# Replacements in a minibinder against glutathione S-transferase kappa

The starting design is a 64-residue minibinder with four helices, modelled against glutathione S-transferase kappa from Rotaria. Every structure and binding outcome here is a computer prediction, and none comes from an experiment.

Target sequence: MFSIRFIRSYSTRKTREIIKFYYDFKSPYTYLALEPALQLEKDYPVQLRFIPWAFRAEETFGGNLQERNKLNWNKVRYLYLDCRRFANERGMIIRGPERLFDSRLSLIGGLYADKYEFLHPYAYRTFELFFNRQLNLENIDEITKLLYEASNKQIPFEKLAQDFQNYANNQGQQDYLNAQNEADQDQIFGVPTMVVRGEPFWGNDRISWVKKKLDSLKLSHDIQ

Starting binder sequence: NKEIAEVIEFARFVLGDDDLFDEFMKEWKDSGGSTADEMFDLLVEFDERHDNNRLLIFLVFFLS

Predicted structure:
């Protein structure tokens, strides 16, 4: 989706329900959930609020990983098979990363794109390139190029590059910290997680339960 | 369990590097193993010997 021309151009007097969508560009399950989650905006009177959350390995994998190797490999093997089933059904490419990436910069990029209302095209492209091994999430030049392209080049590249660098070094850090604090208040432990009126739904395979929740709130089928 | 081809695809996915994958496949061939379970067990041992810890990478990858 695109910047200003797509902001609530069909905004009616009806209030859209905000659904929190916690996400990380490193998460293949979040990539799998992206299109189905955004489809909710078309099928229900809701708007997704994207909130970045980066997984913190030390908090989850306390202790010596070597003592858990076989059990954890069984888990990884299952998740690979599970992820492969979803990806194959949807015709999506998800390649394993060659190393552990820090997604913070790319997520701050998402906050920047959201502020200027071109988050959706940025997110789609960032996920697509990362899971095809064509993007370094830690490289500011690569992220800036993606932001420039997602904005449909409406801002001269040099101006956007300077603006994003300033944002990422200053307010973007605070905005990212605020997002992590919000995730802690919502007790987030993984992505994708959608939150509807305080009720969390974790996993790309829980979107059907989100729909049932929306149906129960009579938030169905008020589409322009 | 019964499909060595499935474990080969999994190994290629998690080892990522063509050189690393090729080294693993050579060890498999040299082991004389014949079952998917044996190949999976070799993959676990192989990762433990190589100091790039593919397990951590993919735990973070899937459980984020």
């Amino acid at each position: 989706m695109f910047s200003i021309r797509f902001i609530r151009s069909y905004s009616t007097r009806k209030t859209r329900e905000i659904i929190k969508f916690y996400y990380d560009f490193k998460s293949p399950y979040t990539y799998l959930a992206l299109e189905p989650a955004l489809q909710l905006e078309k099928d229900y009177p809701v708007q997704l609020r994207f909130i970045p959350w980066a997984f913190r390995a030390e908090e989850t994998f306390g202790g010596n990983l070597q003592e858990r190797n076989k059990l954890n490999w069984n888990k990884v093997r299952y998740l690979y098979l599970d992820c492969r089933r979803f990806a194959n059904e949807r015709g999506m490419i998800i390649r394993g990363p060659e190393r552990l990436f820090d997604s913070r910069l790319s997520l701050i990029g998402g906050l920047y794109a959201d502020k200027y209302e071109f988050l959706h095209p940025y997110a789609y492209r960032t996920f697509e390139l990362f899971f095809n091994r064509q993007l370094n999430l830690e490289n500011i030049d690569e992220i800036t190029k993606l932001l420039y392209e997602a904005s449909n080049k409406q801002i001269p590249f040099e101006k956007l590059a300077q603006d994003f660098q300033n944002y990422a070094n200053n307010q973007g850090q605070q905005d990212y910290l605020n997002a992590q604090n919000e995730a802690d208040q919502d007790q987030i432990f993984g992505v994708p997680t959608m939150v509807v009126r305080g009720e969390p739904f974790w996993g790309n395979d829980r979107i059907s339960w989100v729909k049932k929740k929306l149906d129960s709130l009579k938030l169905s089928h008020d589409i322009q | 369990n019964k499909e060595i081809a499935e474990v080969i695809e999994f190994a290629r996915f998690v080892l990522g590097d063509d050189d690393l994958f090729d080294e693993f496949m050579k060890e498999w061939k040299d082991s004389g193993g014949s079952t998917a379970d044996e190949m999976f067990d070799l993959l676990v041992e192989f990762d433990e010997r190589h100091d790039n810890n593919r397990l951590l990478i993919f735990l973070v990858f899937f459980l984020s």

The binder's fourth helix lies across a largely nonpolar target surface that includes F61, V76, L79 and P97. Its first and third helices gather around the target's W73, with polar contacts to the target's N69 and K70 nearby.

All replacements are in the binder. Each design is made from and compared with the reference, the best design so far.

## Design 1: V to I at position 44, V to S at position 60

Binder V44 rests against target K70 and W73, and binder V60 against target F55, F61 and L100. What happens when one valine grows and the other turns polar?

Result: The design is predicted to bind better and becomes the reference. I44 keeps the same partners, while S60 only grazes the target. Binder I57 now reaches target L100, and binder N52 hydrogen-bonds to target N69. A smaller residue at 60 may let the helix settle, though either replacement could be responsible.

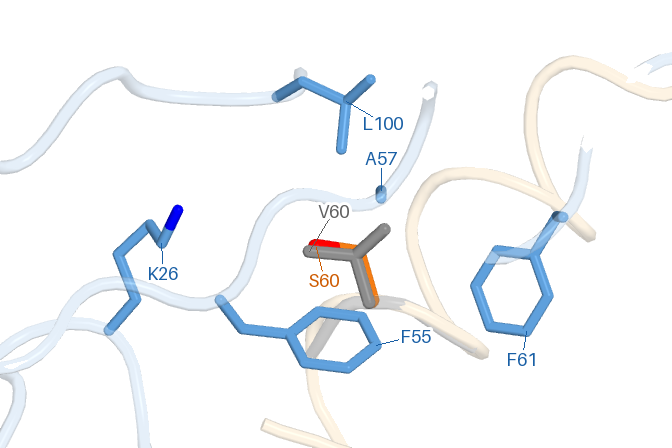
V to S at position 60, with the old side chain gray, the new one orange, and target residues including F55, F61 and L100 blue. Only one of the repeated predictions is pictured each time, with dashes for its possible hydrogen bonds; some don't hold up in repeat predictions, and the text doesn't count them.

## Design 2: D to N at position 17, F to T at position 40, F to L at position 58

Binder D17 has no lasting target contact. Binder F40 covers target K70, W73, N74 and R77, and binder F58 meets target V76, G96 and P97. Can smaller side chains stand in for these rings?

Result: The replacements are predicted to impair binding. L58 still finds nonpolar partners and N17 brushes target R133, but T40 loses hold of the target. Salt bridges to target K70 and R84 also vanish. Threonine is plausibly too short to cover the target helix.

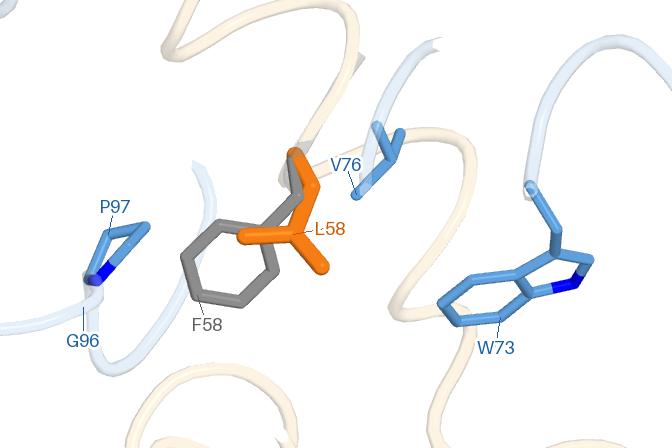
F to L at position 58, with target W73, V76, G96 and P97.

## Design 3: D to E at position 17, D to L at position 41

Binder D17 makes no steady contact, whereas binder D41 forms a salt bridge with target K70. How does this pair fare?

Result: The predicted loss is large, and no reliable pose emerges. Leucine cannot pair with lysine's charge, which is a possible cause, but the two replacements are not separated.

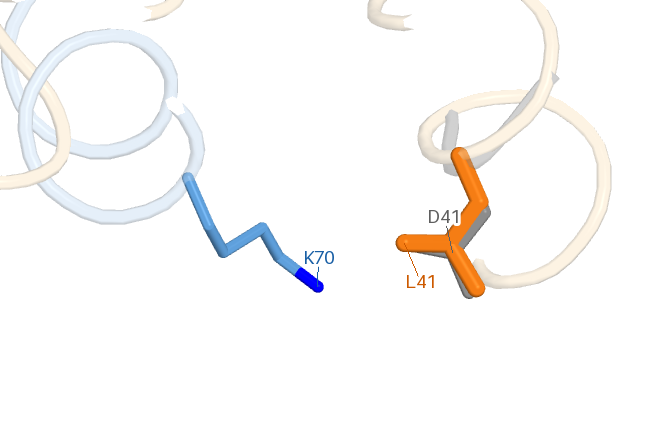
D to L at position 41 near target K70, with the variant laid onto the earlier pose.

## Design 4: E to D at position 9, R to E at position 12, F to N at position 58

Binder E9 forms a salt bridge with target R84, R12 has no steady partner, and F58 lies on target V76, G96 and P97. What follows from these replacements?

Result: The design is superior by the score and becomes the reference. N58 retains target V76 and P97, so a ring is apparently unnecessary there. D9 only skims target Y80 and R84, and E12 skims target R133. Trading a positive charge for a negative one may suit this arginine-rich region.

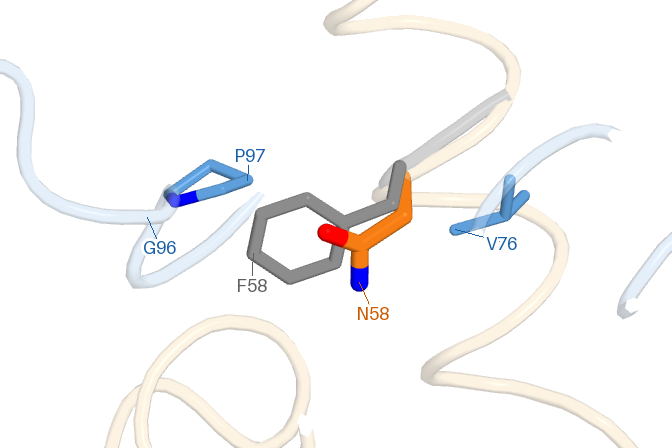
F to N at position 58, with target V76, G96 and P97.

## Design 5: F to I at position 10, S to L at position 64

Binder F10 sits among target W73, V76, R77 and Y80, and the terminal S64 touches target F55. Do aliphatic side chains suit these sites?

Result: The pair is predicted to be strongly deleterious, and the binder's placement becomes uncertain. Isoleucine may fill the ring's space poorly, or leucine may crowd the chain end.

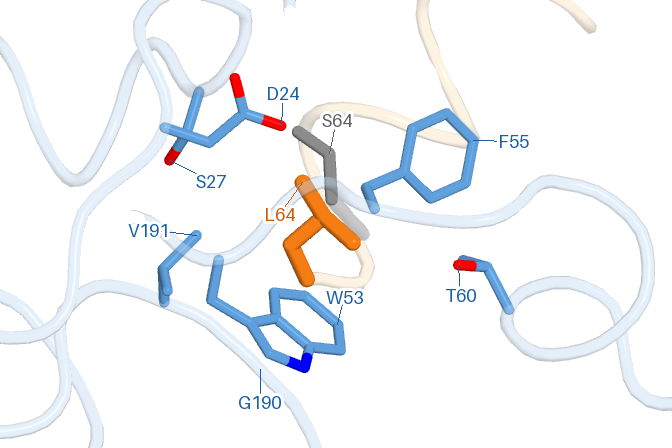
S to L at position 64, with target residues including W53, F55 and V191.

## Design 6: F to W at position 13, F to M at position 40, N to T at position 52

Binder F13 contacts target Y80, R95 and G96, and binder F40 spans target K70, W73 and R77. Binder N52 has no steady contact in this reference. What is the combined effect?

Result: This design is predicted to bind worse. W13 gains no partners, T52 stays free, and M40 keeps only target R77. As in design 2, binder I44 loses target K70, suggesting that the ring at 40 supports neighboring packing.

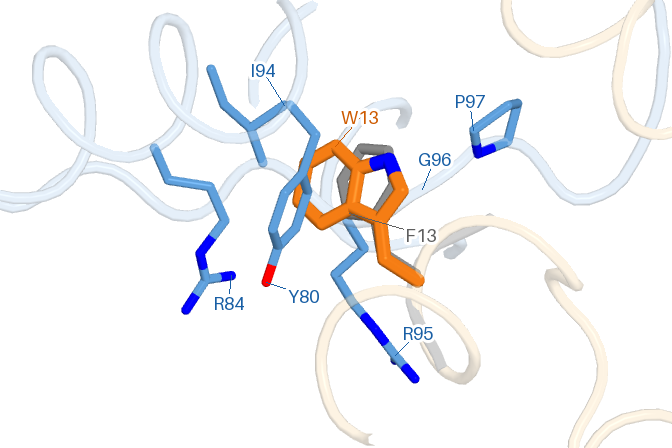
F to W at position 13, with target residues including Y80, R95 and G96.

## Design 7: F to W at position 10, D to S at position 47, E to R at position 48

Binder F10 nestles against target W73, V76, R77 and Y80. Binder D47 touches target W73, and binder E48 hydrogen-bonds to target N69. How do a larger ring and a shift toward positive charge fare?

Result: The design is far inferior by the score, despite new salt bridges from binder E12 to target R95 and R133. W10 and S47 keep their partners, but R48 loses the hydrogen bond. Arginine may be unwelcome near target K70, or tryptophan may be too bulky.

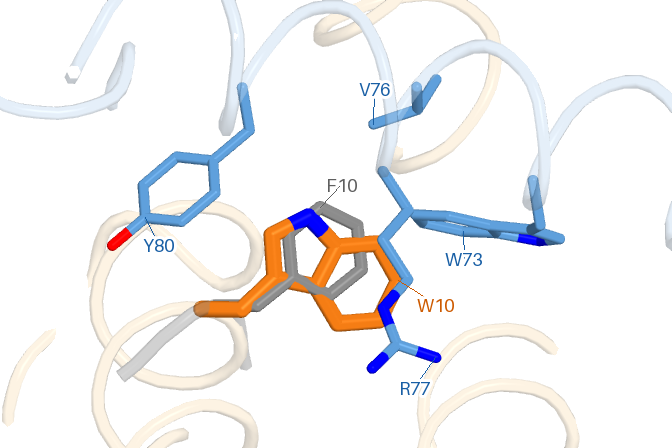
F to W at position 10, with target W73, V76, R77 and Y80.

## Design 8: D to N at position 9, L to I at position 56, F to E at position 61

Binder D9 grazes target Y80 and R84, and binder L56 leans on target F61. The binder's own F61 lies against target P28, P97 and F131. Can a charge take that ring's place?

Result: A large loss is predicted. E61 forms a salt bridge with target K26 but leaves the nonpolar patch, while I56 slips off target F61 and N9 scarcely touches target Y80. The ion pair probably cannot repay the lost packing.

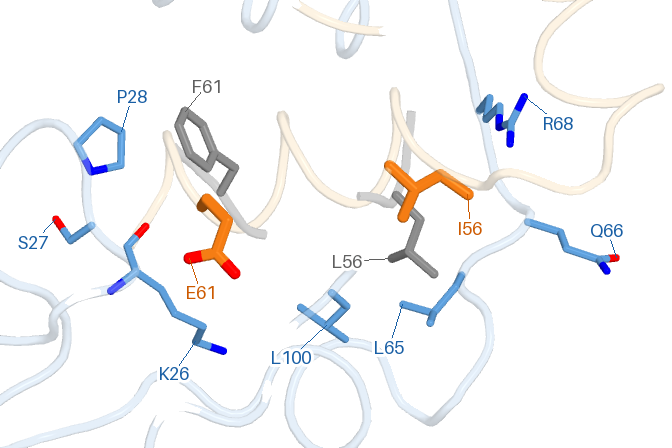
F to E at position 61 and L to I at position 56, with target residues including K26, P28 and L65.

## Design 9: F to V at position 10, I to Y at position 44, R to H at position 54

Binder F10 contacts target W73, V76, R77 and Y80, and binder I44 meets target K70 and W73. Binder R54 lies on target W73 and hydrogen-bonds to the backbone of target P97 and E98. What does this exchange do?

Result: Predicted binding is much worse. Y44 adds hydrogen bonds to target R68 and N69, but V10 keeps only target Y80, and H54 has no lasting contact. Both shorter side chains likely lack the necessary reach.

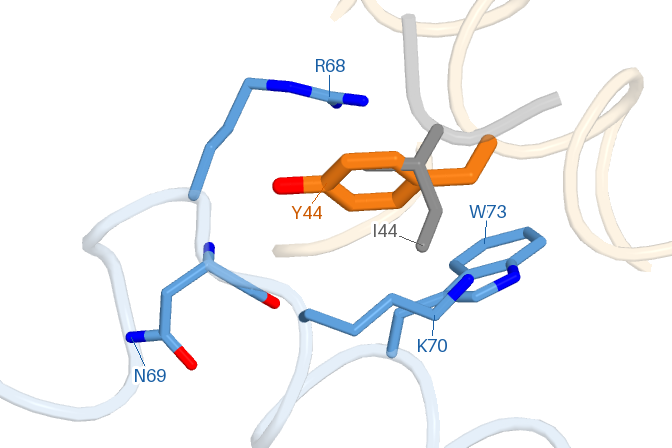
I to Y at position 44, with target R68, N69, K70 and W73.

## Design 10: L to F at position 56, F to L at position 62, L to Y at position 63

Binder L56 touches target F61, binder F62 fits among target P28, L79, Y80 and C83, and binder L63 meets target F61 and L79. Can rings and leucines trade places?

Result: The replacements are predicted to impair binding severely. F56 and Y63 gain partners, but L62 loses target P28 and binder N58 loses target P97. The added bulk may unseat the helix from the proline side of the site.

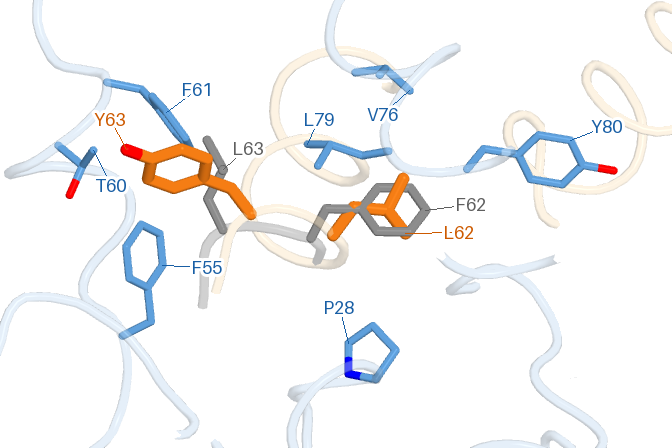
F to L at position 62 and L to Y at position 63, with target residues including P28, F55, F61 and L79.

## Design 11: I to V at position 57, L to M at position 63

Binder I57 rests on target P97 and R99, and binder L63 on target F61 and L79. Do these conservative replacements matter?

Result: They are predicted to be roughly neutral, and the reference stays. Both new residues keep the same partners, suggesting some tolerance for similar nonpolar side chains.

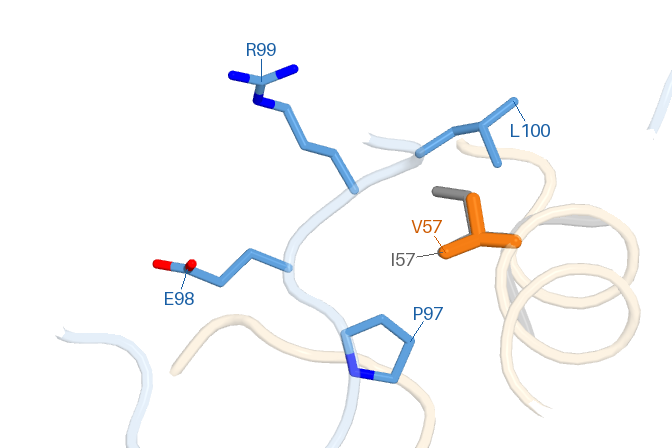
I to V at position 57, with target P97, E98, R99 and L100.

## Design 12: R to Q at position 54, L to F at position 56, L to V at position 59

Binder R54 links target W73 to the backbone of target P97 and E98. Binder L56 touches target F61, and binder L59 contacts target F61, N72 and V76. How does the helix respond?

Result: The design is predicted to bind far worse. F56 adds target A57 and L100, but Q54 merely brushes target E98, and V59 keeps only target F61. Lost reach at 54 and 59 is a plausible cause, as is bulk at 56.

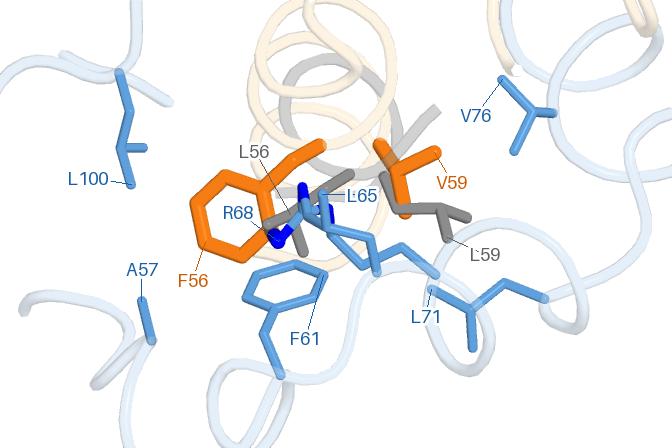
L to V at position 59 and L to F at position 56, with target residues including A57, F61, V76 and L100.

## Design 13: D to K at position 19, N to L at position 52

Neither binder residue holds a steady target contact. Does changing their chemistry register?

Result: The score is essentially unchanged, so the reference stands. K19 and L52 also stay clear of the target, which probably explains the indifference.

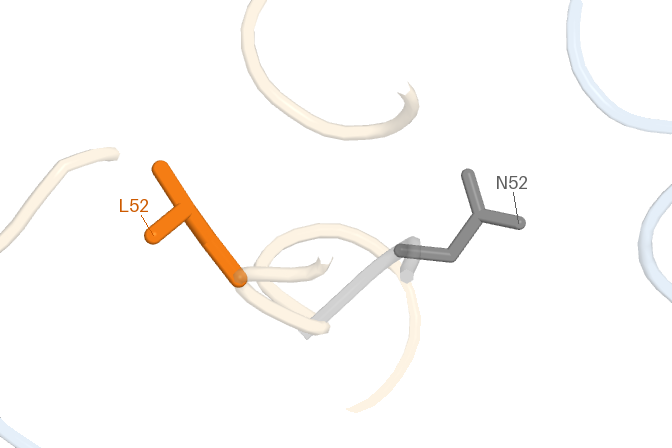
N to L at position 52, with the old binder laid onto the new pose and no target residue close enough to draw.

## Design 14: D to S at position 17, M to L at position 39

Binder D17, in a loop, and M39, in the third helix, both lack steady target contacts. What do serine and leucine bring?

Result: The pair is predicted to be beneficial and is carried forward. Neither new residue engages the target, so the contacts leave this gain unexplained.

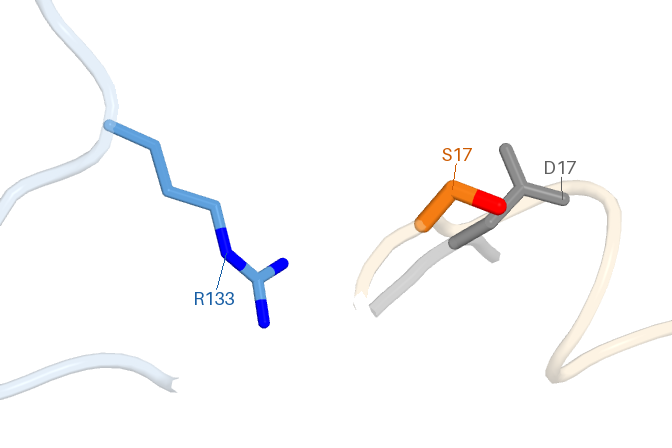
D to S at position 17, with target R133.

## Design 15: L to K at position 55, S to K at position 64

Binder L55 lies against target N69, N72 and W73. Binder S64 touches target F55 and shares a backbone hydrogen bond with target V191. How do lysines fare here?

Result: The predicted loss is large, and the pose shifts. K64 reaches target Y29 and W202 and pairs with target D205, while K55 only grazes target R68. Hydrogen bonds to target N69 disappear. Losing leucine's cover over target W73 or lengthening the terminal side chain could each displace the helix.

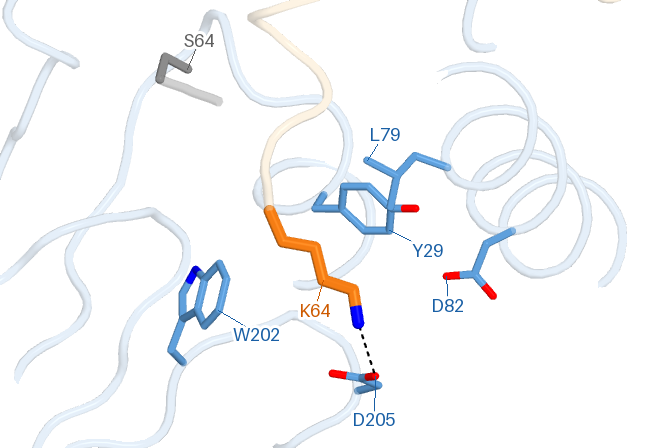
S to K at position 64, with the old binder laid onto the new pose and target residues including Y29, W202 and D205.

## What the predictions favor

The best is design 14, which includes the replacements of designs 1 and 4. It is predicted to bind far better than the starting design, with a confidently modelled interface.

Final binder sequence: NKEIAEVIDFAEFVLGSDDLFDEFMKEWKDSGGSTADELFDLLIEFDERHDNNRLLINLSFFLS

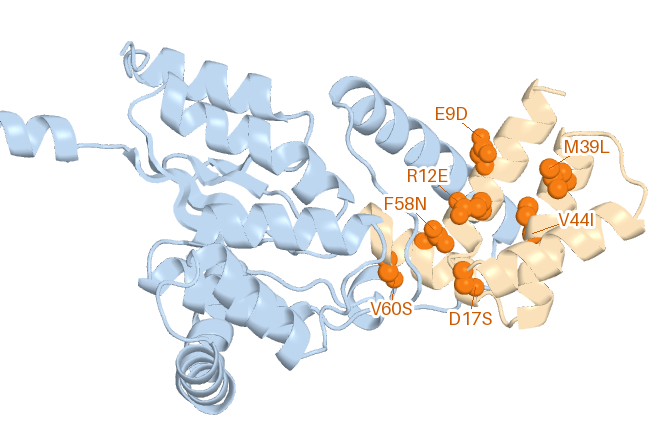
The final complex, with the target pale blue, the binder pale orange and side chains that differ from the start as orange spheres.

Because replacements come in groups, preferences at single positions remain inferences. The predictions favor phenylalanine at binder positions 10 and 40, along the target helix bearing W73, and at 61 and 62, around target P28. They favor leucine at 55, 56 and 59, covering target W73, F61 and V76. Among polar groups, they favor binder R54 reaching the target backbone, D41 facing target K70, and E48 facing target N69.

Binder positions 57 and 63 accept similar nonpolar residues, and 58 and 60 accommodate small polar ones. The predictions argue against enlarging S64, shortening the main packing residues, or giving up nonpolar contact for a new salt bridge.